Biochemist: This site is crowded with arginines and lysines, with tyrosines and aliphatic side chains among them. How does an antibody cover such a surface, when burying a charge means stripping away its water? The target is a WGR domain-containing protein from Sulfuricurvum.

Target sequence: MFGRVTILYRTLNERERYYTIQLLPNLFGESMVIRTYGSTKKVKPTGEIREIYSNQADAQHSVEVLIASKCRRGYCPKPTQQ

Starting Fv: VH: QVQLQQPGTDLVKPGASVKLSCKASGYTSTDYPIHWVKQRPGQGLEWIGNINVKNGKINQNEKFKNKATLTVDKSSSTAYMHLSSLTSEDSAVYYCAILDPARNYWGQGTTLTVSS VL: DIVMTQSQKFMSTSVGDRVSVTCKASQNVEEYLAWYQQKPGQSPKALIYSIEDRYSGVPDRFTGSGSGTDFTLTISDVQSEDLTEYFCEQDDTDITTFGGGTKLEIK

Predicted structure:
Amino acid sequence: MFGRVTILYRTLNERERYYTIQLLPNLFGESMVIRTYGSTKKVKPTGEIREIYSNQADAQHSVEVLIASKCRRGYCPKPTQQ
Amino acid sequence: QVQLQQPGTDLVKPGASVKLSCKASGYTSTDYPIHWVKQRPGQGLEWIGNINVKNGKINQNEKFKNKATLTVDKSSSTAYMHLSSLTSEDSAVYYCAILDPARNYWGQGTTLTVSS
Amino acid sequence: DIVMTQSQKFMSTSVGDRVSVTCKASQNVEEYLAWYQQKPGQSPKALIYSIEDRYSGVPDRFTGSGSGTDFTLTISDVQSEDLTEYFCEQDDTDITTFGGGTKLEIK
């Protein structure tokens, strides 16, 4: 679904990193998956990847695959805060 | 603490086979695969493959598909690499390693010499 | 398969200098890039994981940077014990690939 942001975290050796996945429409009605990753101790992300899909179903599937892949690497959502 | 124990040396004749061992000791509660890495004298590190100790899954460098066979004995926590049809090109140090970012451990390496 | 290229096999530097070792991946490896140090006769020692994160006990003079396909290990204030060999490494889910190595030499 458009507008949803998934933020995953992994701590290795007392260093926390994040992986953000967002699904957005572009100006041409295409679906864009934006992945941003970095250290929670730094303002600037380590990197960003943008991928464009012709339809929302394919983009949403790629988001689901991506979340599963990052979970296998130890990324998890944090518990919800108020 | 995980430790990877390898024999220090092995001397074999051309055409023979050898089975190199890598015994893991310490706490190993997870799916960490054991990696095998070749290093010829004065050369870089060349990944051979890995084997998951828990389920036996193998991933292998295509270059070594017909040279190296990876196995594991789960009961003894020992990984093995069988090298066949040995030639002088197989003379190298062979490391076993855990390459997970949370757990990075290397064996001391086995020096294999293939000589007549 | 992903190919990791360290274009310079040898680099000359002096104690106290700043030197940068480069590594290029044949395709995007995201953050799954590590650096190793290897002294003669020893097993490799991990320095950096996830492009920029130092392992415990690794001096602050070692800095990892880059993204996507282009990565750099920078050593500031080079010490004599740093004049050895460095490898980059990537982990593509199940497949691991090492760079060819870069040897740092005095001068």
């Amino acid at each position: 679904m458009f507008g949803r942001v998934t933020i995953l975290y992994r701590t290795l050796n007392e260093r926390e990193r994040y992986y953000t996945i967002q699904l957005l429409p572009n100006l041409f009605g295409e679906s864009m998956v934006i992945r941003t990753y970095g250290s929670t101790k730094k303002v600037k992300p380590t990197g960003e990847i943008r991928e464009i899909y012709s339809n929302q179903a394919d983009a949403q599937h790629s988001v689901e695959v991506l979340i599963a892949s990052k979970c296998r690497r130890g990324y998890c959502p944090k518990p919800t805060q108020q | 603490q995980v430790q990877l124990q390898q024999p220090g040396t092995d001397l074999v004749k051309p055409g023979a086979s050898v089975k190199l061992s890598c015994k893991a000791s310490g706490y190993t509660s997870t799916d960490y695969p054991i990696h095998w890495v070749k290093q010829r004298p004065g050369q870089g590190l060349e990944w051979i493959g890995n084997i998951n100790v828990k389920n036996g899954k193998i991933n292998q460098n295509e270059k070594f598909k017909n040279k190296a066979t990876l196995t594991v004995d789960k009961s003894s926590s020992t990984a093995y690499m069988h090298l066949s049809s040995l030639t002088s090109e197989d003379s190298a140090v062979y490391y076993c390693a855990i390459l997970d970012p949370a757990r990075n451990y290397w064996g001391q390496g086995t020096t294999l010499t293939v000589s007549s | 398969d992903i190919v990791m290229t360290q274009s310079q096999k040898f680099m000359s530097t002096s104690v106290g200098d700043r030197v940068s070792v480069t590594c290029k991946a044949s395709q995007n490896v995201e953050e799954y890039l590590a650096w190793y140090q290897q002294k003669p006769g020893q097993s490799p020692k991990a320095l950096i994981y996830s492009i920029e994160d130092r392992y415990s006990g690794v001096p602050d003079r070692f800095t990892g940077s880059g993204s996507g396909t282009d990565f750099t290990l920078t050593i500031s204030d080079v010490q004599s014990e740093d004049l050895t060999e460095y490898f980059c490494e990537q982990d593509d889910t199940d497949i691991t690939t090492f760079g060819g190595g870069t040897k740092l030499e005095i001068k």

Structural biologist: Every structure and change in binding here is computed, and none is measured. Numbering runs sequentially along each chain. Antibody residues carry VH or VL, and all others are the target's. Each candidate is compared with the parent sequence, the best so far, and replaces it only if predicted to bind better.

Biochemist: VL Glu30 pairs with Arg35 and Lys70, hydrogen-bonds to Tyr19 and lies against Tyr37 and Ile49. VL Tyr32 meets Lys70 and Arg73, VL Tyr49 meets Leu12 and Asn13, and VL Ser50 meets Arg17. If the parent acquires VL E30G/Y32I/Y49N/S50D, which way does binding move?

Structural biologist: Downward, most likely. No reliable pose emerges. Losing both partners of Lys70 may contribute, but the four swaps cannot be separated.

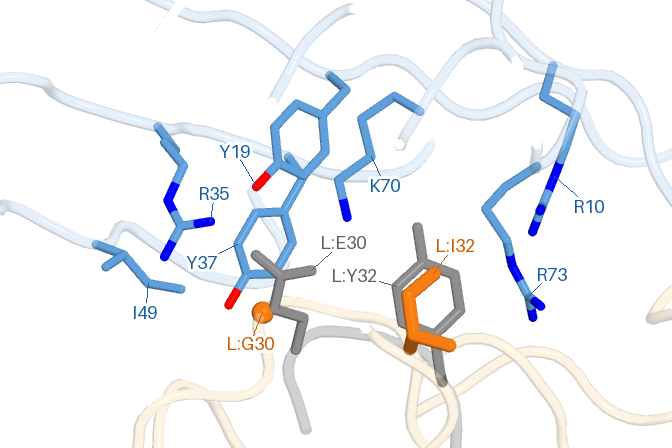
VL E30G/Y32I near target Tyr19, Arg35, Lys70 and Arg73, with old side chains gray, new ones orange and target residues blue. Throughout, dashed lines are the polar contacts of just the one model drawn; the text counts only contacts that most of the models share.

Biochemist: In which direction does VL Y49L/S50G/Y55F/D91A push binding? Besides VL Tyr49 and VL Ser50, it changes VL Tyr55, which has no steady contact, and VL Asp91, which makes a backbone hydrogen bond with Arg73.

Structural biologist: Downward, by prediction, and the pose is uncertain. Every swap removes a polar group, perhaps a poor trade on so charged a surface.

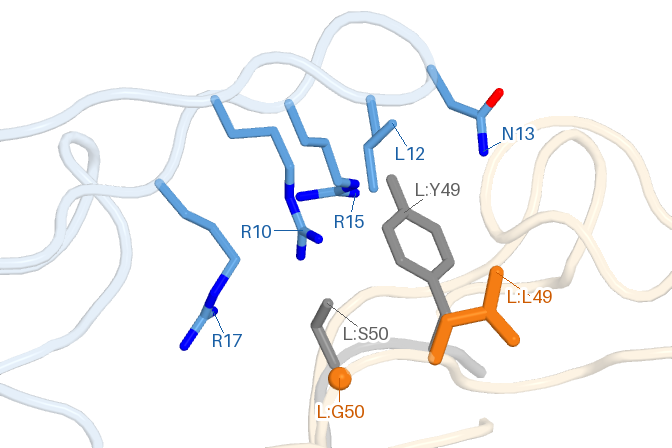
VL Y49L/S50G laid onto the parent's pose near target Leu12, Asn13 and Arg17.

Biochemist: Say we engineer in VL E31G/Y49R/E52V. VL Glu31 pairs with Arg10 and Arg17 and touches Tyr37 and Tyr75. VL Glu52 pairs with Arg17 and Lys42 and hydrogen-bonds to Thr46. Gain, loss or no real change?

Structural biologist: A predicted loss, with no trustworthy pose. Removing two acids and adding an arginine probably spoils the charge match.

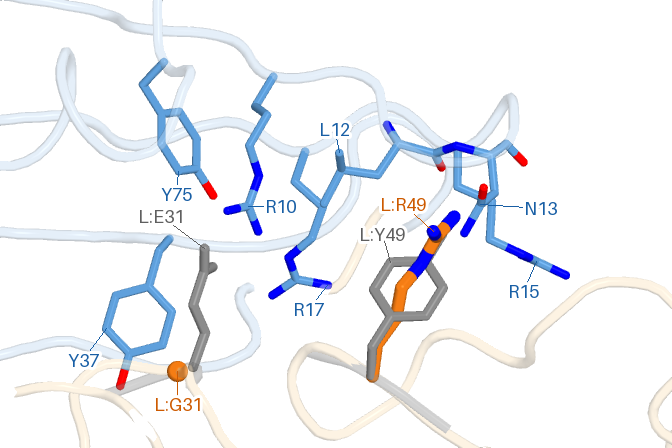
VL E31G/Y49R laid onto the parent's pose near target Arg10, Leu12, Arg17 and Tyr75.

Biochemist: VL Asp92 only grazes Arg73. True or false: VL D92H strengthens binding.

Structural biologist: True, predicted binding improves, and this becomes the parent sequence. VL His92 makes a backbone hydrogen bond with Arg73. The side chain may help indirectly, by settling the loop.

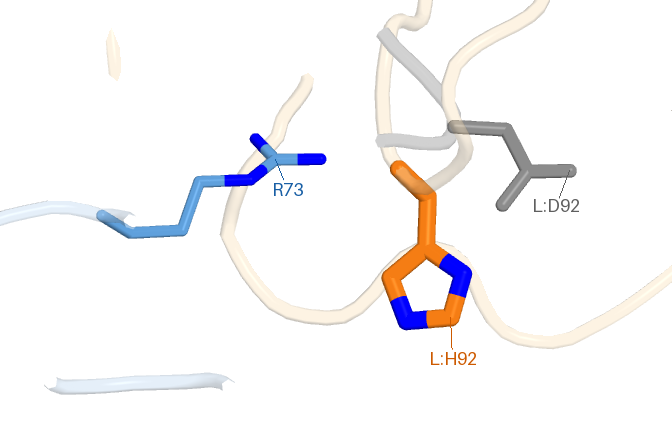
VL D92H beside target Arg73.

Biochemist: VH Pro101 rests on Leu12. Does VH P101Y improve complementarity?

Structural biologist: No, modelled binding worsens, and the antibody cannot be placed with confidence. Proline's compact ring and backbone restraint may suit this loop better.

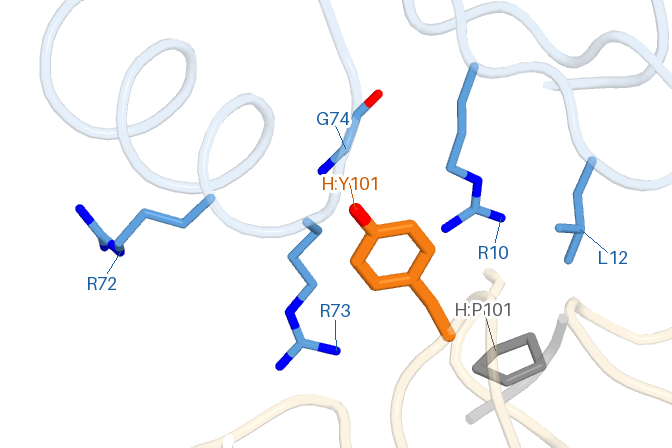
VH P101Y near target Arg10, Leu12 and Arg73.

Biochemist: Would ordering VL E31G/S50A/R54L give me a better binder? It removes VL Glu31's salt bridges, trims VL Ser50 beside Arg17, and replaces VL Arg54, which sits near the like charge of Arg15.

Structural biologist: No, a far worse one is predicted, without a dependable pose. Any relief from repulsion seems outweighed, plausibly by the loss of VL Glu31.

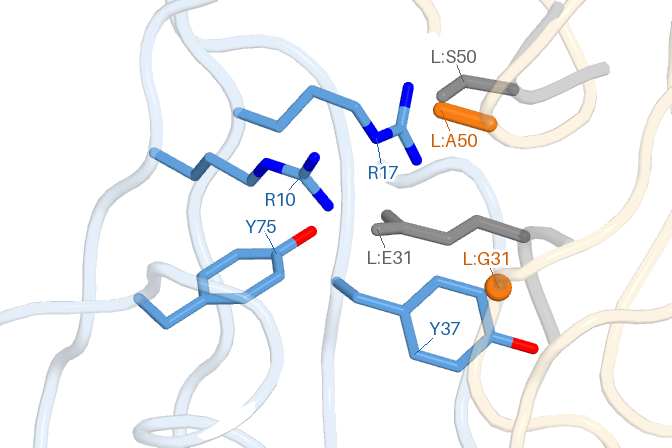
VL E31G/S50A near target Arg10, Arg17, Tyr37 and Tyr75.

Biochemist: VL Asp91 now forms a salt bridge with Arg73, while VL Glu30 and VL Glu31 keep theirs. Suppose the parent acquires VL E30L/E31W/D91W. Where does binding go?

Structural biologist: Far downward, most likely. The pose is unresolved. Hydrophobic bulk apparently cannot replace three carboxylates facing basic residues.

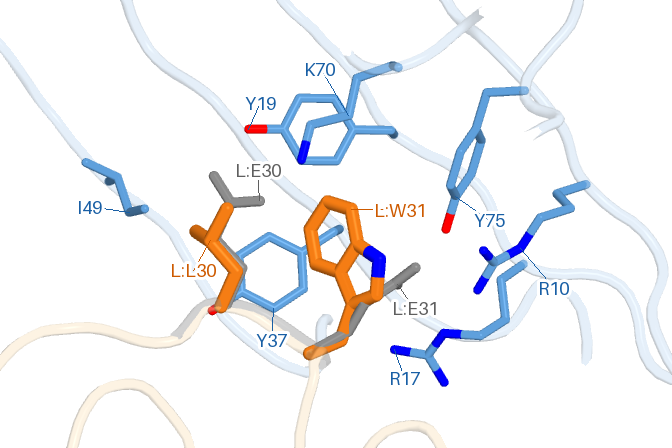
VL E30L/E31W laid onto the parent's pose near target Arg10, Arg17, Tyr37 and Lys70.

Biochemist: VL Ile51 just brushes Thr46, next to VL Glu52 and its bridges to Arg17 and Lys42. Which way does VL E30K/I51S/E52W push binding?

Structural biologist: Steeply downward in the prediction, with no settled pose. Two acids go, and the new lysine would face Arg35 and Lys70, so repulsion is a likely contributor.

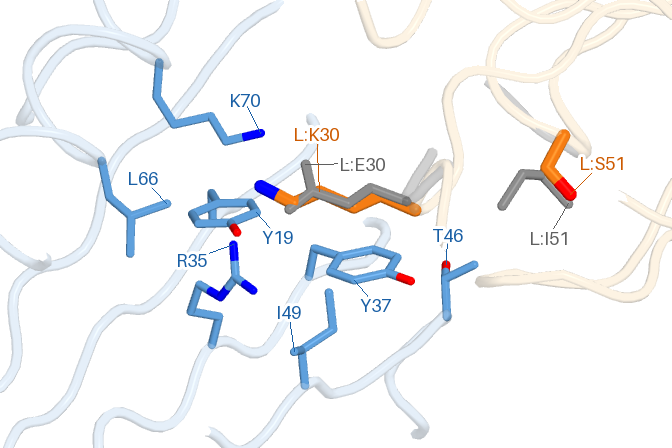
VL E30K/I51S laid onto the parent's pose near target Arg35, Thr46 and Lys70.

Biochemist: Say we introduce VL E30M/Y49W/I51V, at the same VL Glu30 and VL Ile51. VL Tyr49 now hydrogen-bonds to Asn13 and the Leu12 backbone. Gain or loss?

Structural biologist: A large predicted loss, again lacking a credible pose. Methionine has glutamate's reach without its charge, and tryptophan lacks the tyrosine hydroxyl. Either could matter.

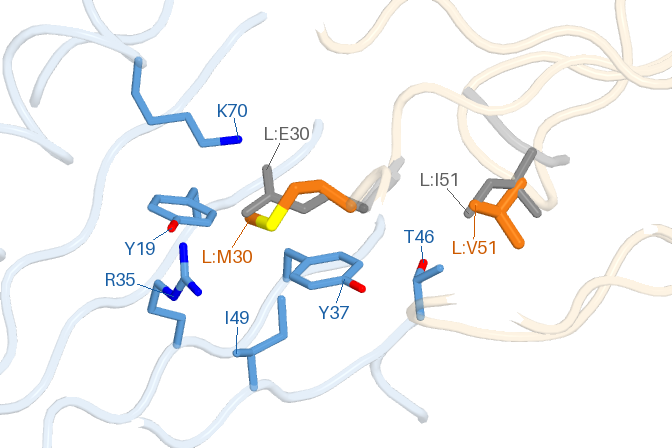
VL E30M/I51V near target Tyr19, Arg35, Thr46 and Lys70.

Biochemist: Back to VH Pro101, against Leu12. True or false: VH P101D strengthens binding.

Structural biologist: False; computed binding weakens. VH Asp101 pairs with Arg10 and VH Ala102 takes over against Leu12, but VL Tyr49 stops packing on Asn13. The new bridge apparently does not repay the rearrangement.

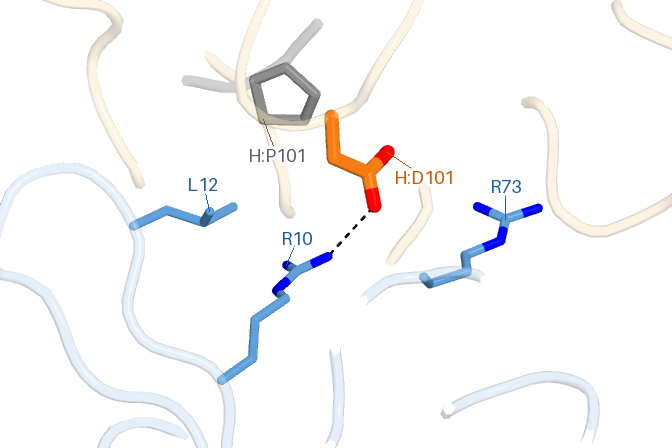
VH P101D near target Arg10, Leu12 and Arg73.

Biochemist: Does VH D100W/P101D with VL I51Q/Y55E improve complementarity? VH Asp100 and VL Tyr55 have no steady contacts, VH Pro101 touches Leu12, and VL Ile51 skims Thr46.

Structural biologist: Yes, predicted binding improves, and all four carry forward. VH Trp100 lies against Arg73, VH Asp101 pairs with Arg10 and touches Leu12, VL Gln51 meets Thr46, and VL Glu55 grazes Asn13. VL His92 loses its hydrogen bond. Since VH P101D alone is unfavorable, its companions seem to compensate or change its setting.

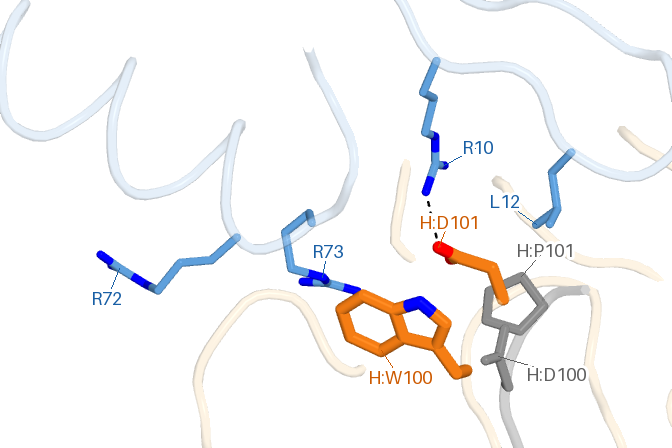
VH D100W/P101D near target Arg10, Leu12 and Arg73.

Biochemist: VH Arg103 and VH Asn104 make no lasting contact, and VL His92 is now barely within reach of Arg73. Would ordering VH R103F/N104D with VL H92N get me a better binder?

Structural biologist: Yes, by prediction, and it becomes the parent sequence. VL Asn92 restores the backbone hydrogen bond with Arg73. The pose shifts: VH Trp100 leaves Arg73 for Leu12 and Asn13, VH Tyr32 joins it on Leu12, and VL Glu31 releases Arg10. Neither new VH residue steadily touches the target, so any benefit from them may come through loop shape or a more negative net charge.

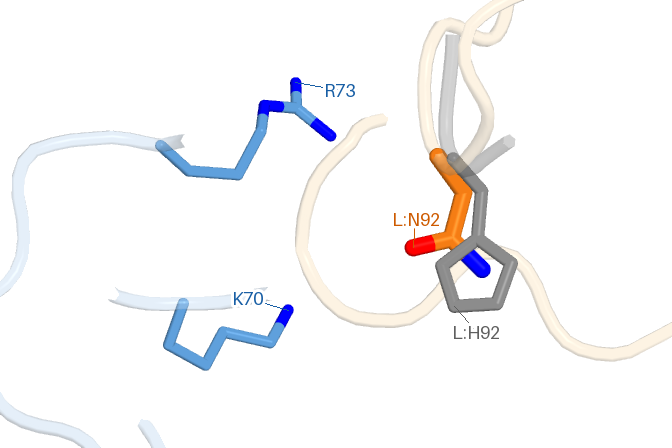
VL H92N near target Lys70 and Arg73.

Biochemist: With VH Trp100 covering Leu12 and Asn13, where does binding move if the parent acquires VH W100E?

Structural biologist: Sharply downward, most likely. The glutamate finds no steady partner, and VH Tyr32 also loses Leu12. This patch appears to need nonpolar cover, however basic its surroundings.

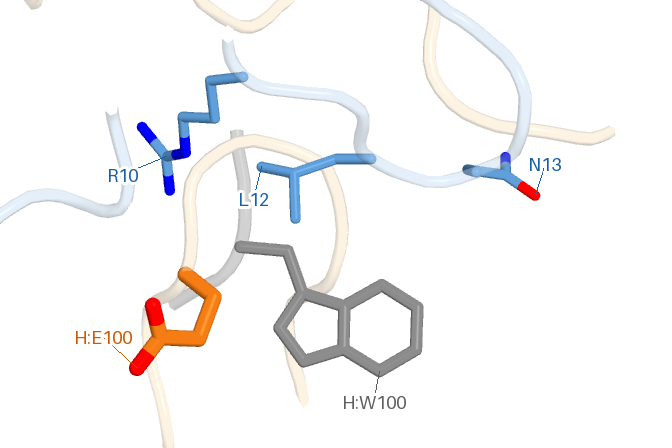
VH W100E near target Arg10, Leu12 and Asn13.

Biochemist: VH Asp101 now bridges Arg10 and Arg15. In which direction does VH D101Y push binding?

Structural biologist: Downward, as modelled. Tyrosine hydrogen-bonds to the backbone of both arginines and packs against them, Leu12 and Arg17. But the salt bridges go, as does VH Tyr32's contact with Leu12. Charge pairing seems worth more here than broad contact.

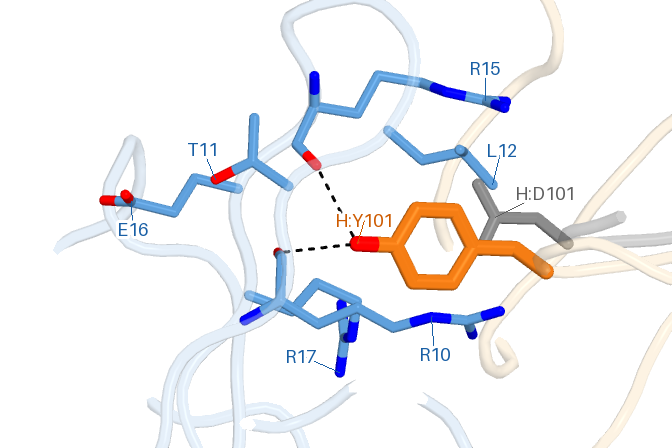
VH D101Y near target Arg10, Leu12, Arg15 and Arg17.

Biochemist: VL Ser50 now makes only glancing contact with Arg17 and Thr46. Say we build in VL S50Y. Gain, loss or neither?

Structural biologist: No real change is predicted, so serine stays. The tyrosine hydrogen-bonds to Arg10 and lies against Arg17, while VL Glu31 trades some contacts and VL Asn28 leaves Ile49. Gains and losses may simply cancel.

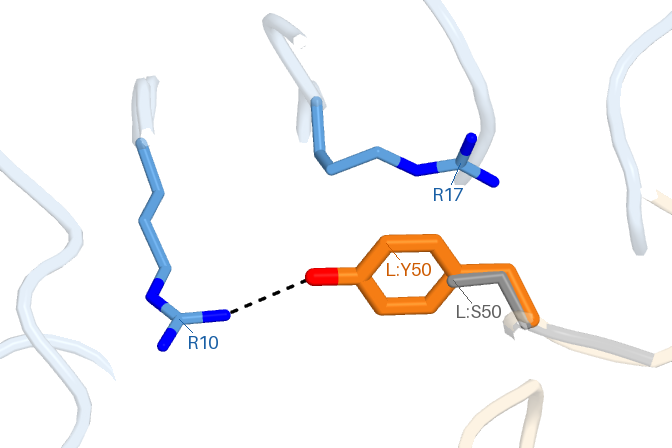
VL S50Y beside target Arg10 and Arg17.

Biochemist: VH Tyr32 touches Leu12, VL Glu30 still holds Arg35 and Lys70, VL Tyr49 now hydrogen-bonds to Arg15, and VL Asp53 pairs with Arg17 and Lys42. True or false: VH Y32N with VL E30S/Y49M/D53Y strengthens binding.

Structural biologist: False; predicted binding is much weaker, and no convincing pose appears. Two acids and two contacting rings go together, so no single swap takes the blame.

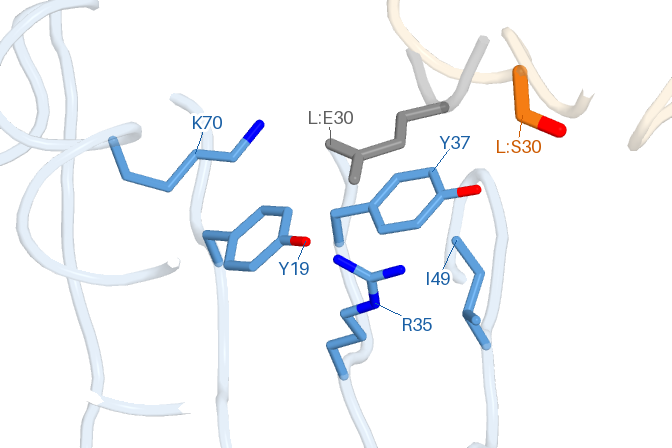
VL E30S laid onto the parent's pose near target Tyr19, Arg35 and Lys70.

Biochemist: VL Glu52 now pairs only with Lys42. Does VL E52W improve complementarity?

Structural biologist: No, computed binding worsens. Tryptophan settles against Lys44, Pro45 and Thr46, but that packing apparently cannot make up for the salt bridge.

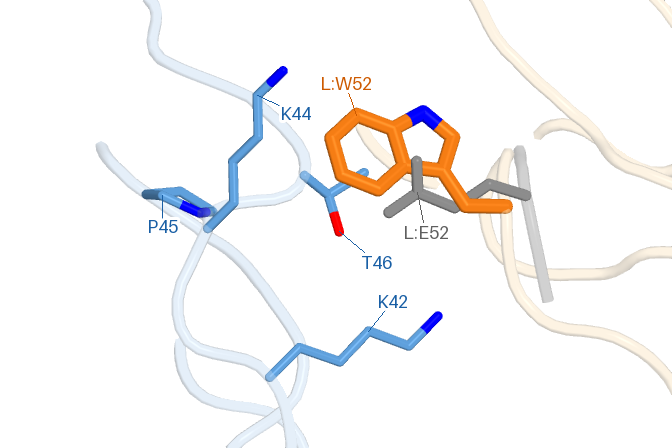
VL E52W near target Lys42, Lys44, Pro45 and Thr46.

Biochemist: VL Thr96 has no steady contact with the target. Would ordering VL T96I give me a better binder?

Structural biologist: Yes, a better one is predicted, and the swap is kept. Isoleucine makes no steady contact either. VL Glu31 shifts its packing from Arg17 to Thr46, and VL Tyr32 takes over its hydrogen bond to Tyr75. These contacts do not clearly explain the gain.

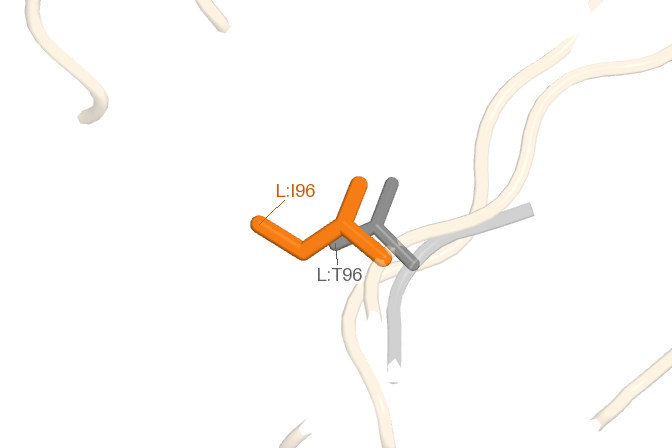
VL T96I, with no target residue close enough to be drawn.

Biochemist: Which design is best overall?

Structural biologist: That one, with VH D100W/P101D/R103F/N104D and VL I51Q/Y55E/D92N/T96I. It is predicted to bind far better than the start, with a confidently modelled interface.

Final Fv: VH: QVQLQQPGTDLVKPGASVKLSCKASGYTSTDYPIHWVKQRPGQGLEWIGNINVKNGKINQNEKFKNKATLTVDKSSSTAYMHLSSLTSEDSAVYYCAILWDAFDYWGQGTTLTVSS VL: DIVMTQSQKFMSTSVGDRVSVTCKASQNVEEYLAWYQQKPGQSPKALIYSQEDRESGVPDRFTGSGSGTDFTLTISDVQSEDLTEYFCEQDNTDIITFGGGTKLEIK

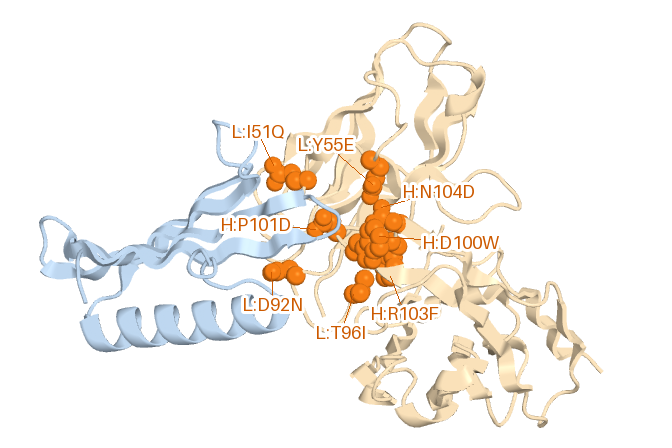
The whole final complex, with the target pale blue, the antibody pale orange and side chains that differ from the start as orange spheres.

Biochemist: So what does this target want from a binder?

Structural biologist: The predictions favor well-placed carboxylates: VL Glu30 for Arg35 and Lys70, VL Glu31 for Arg17, VL Glu52 for Lys42, VL Asp53 for Arg17 and Lys42, VL Glu55 for Arg15, VL Asp91 for Arg73, and VH Asp101 for Arg10 and Arg15. They also favor aromatic cover on Leu12, from VH Trp100 and VH Tyr32. VL Tyr32 and VL Tyr49 combine packing with hydrogen bonds to basic residues, while VL Gln51 and VL Asn92 add hydrogen bonds at Thr46 and Arg73.

Single swaps best support VH Trp100, VL Glu52 and, in the later loop only, VH Asp101. The case for VL Glu30 and VL Glu31 rests on combined swaps. The predictions argue against trading paired acids for bulky, neutral or positive side chains, putting an acid in place of the tryptophan on Leu12, and assuming that more contacts mean tighter binding.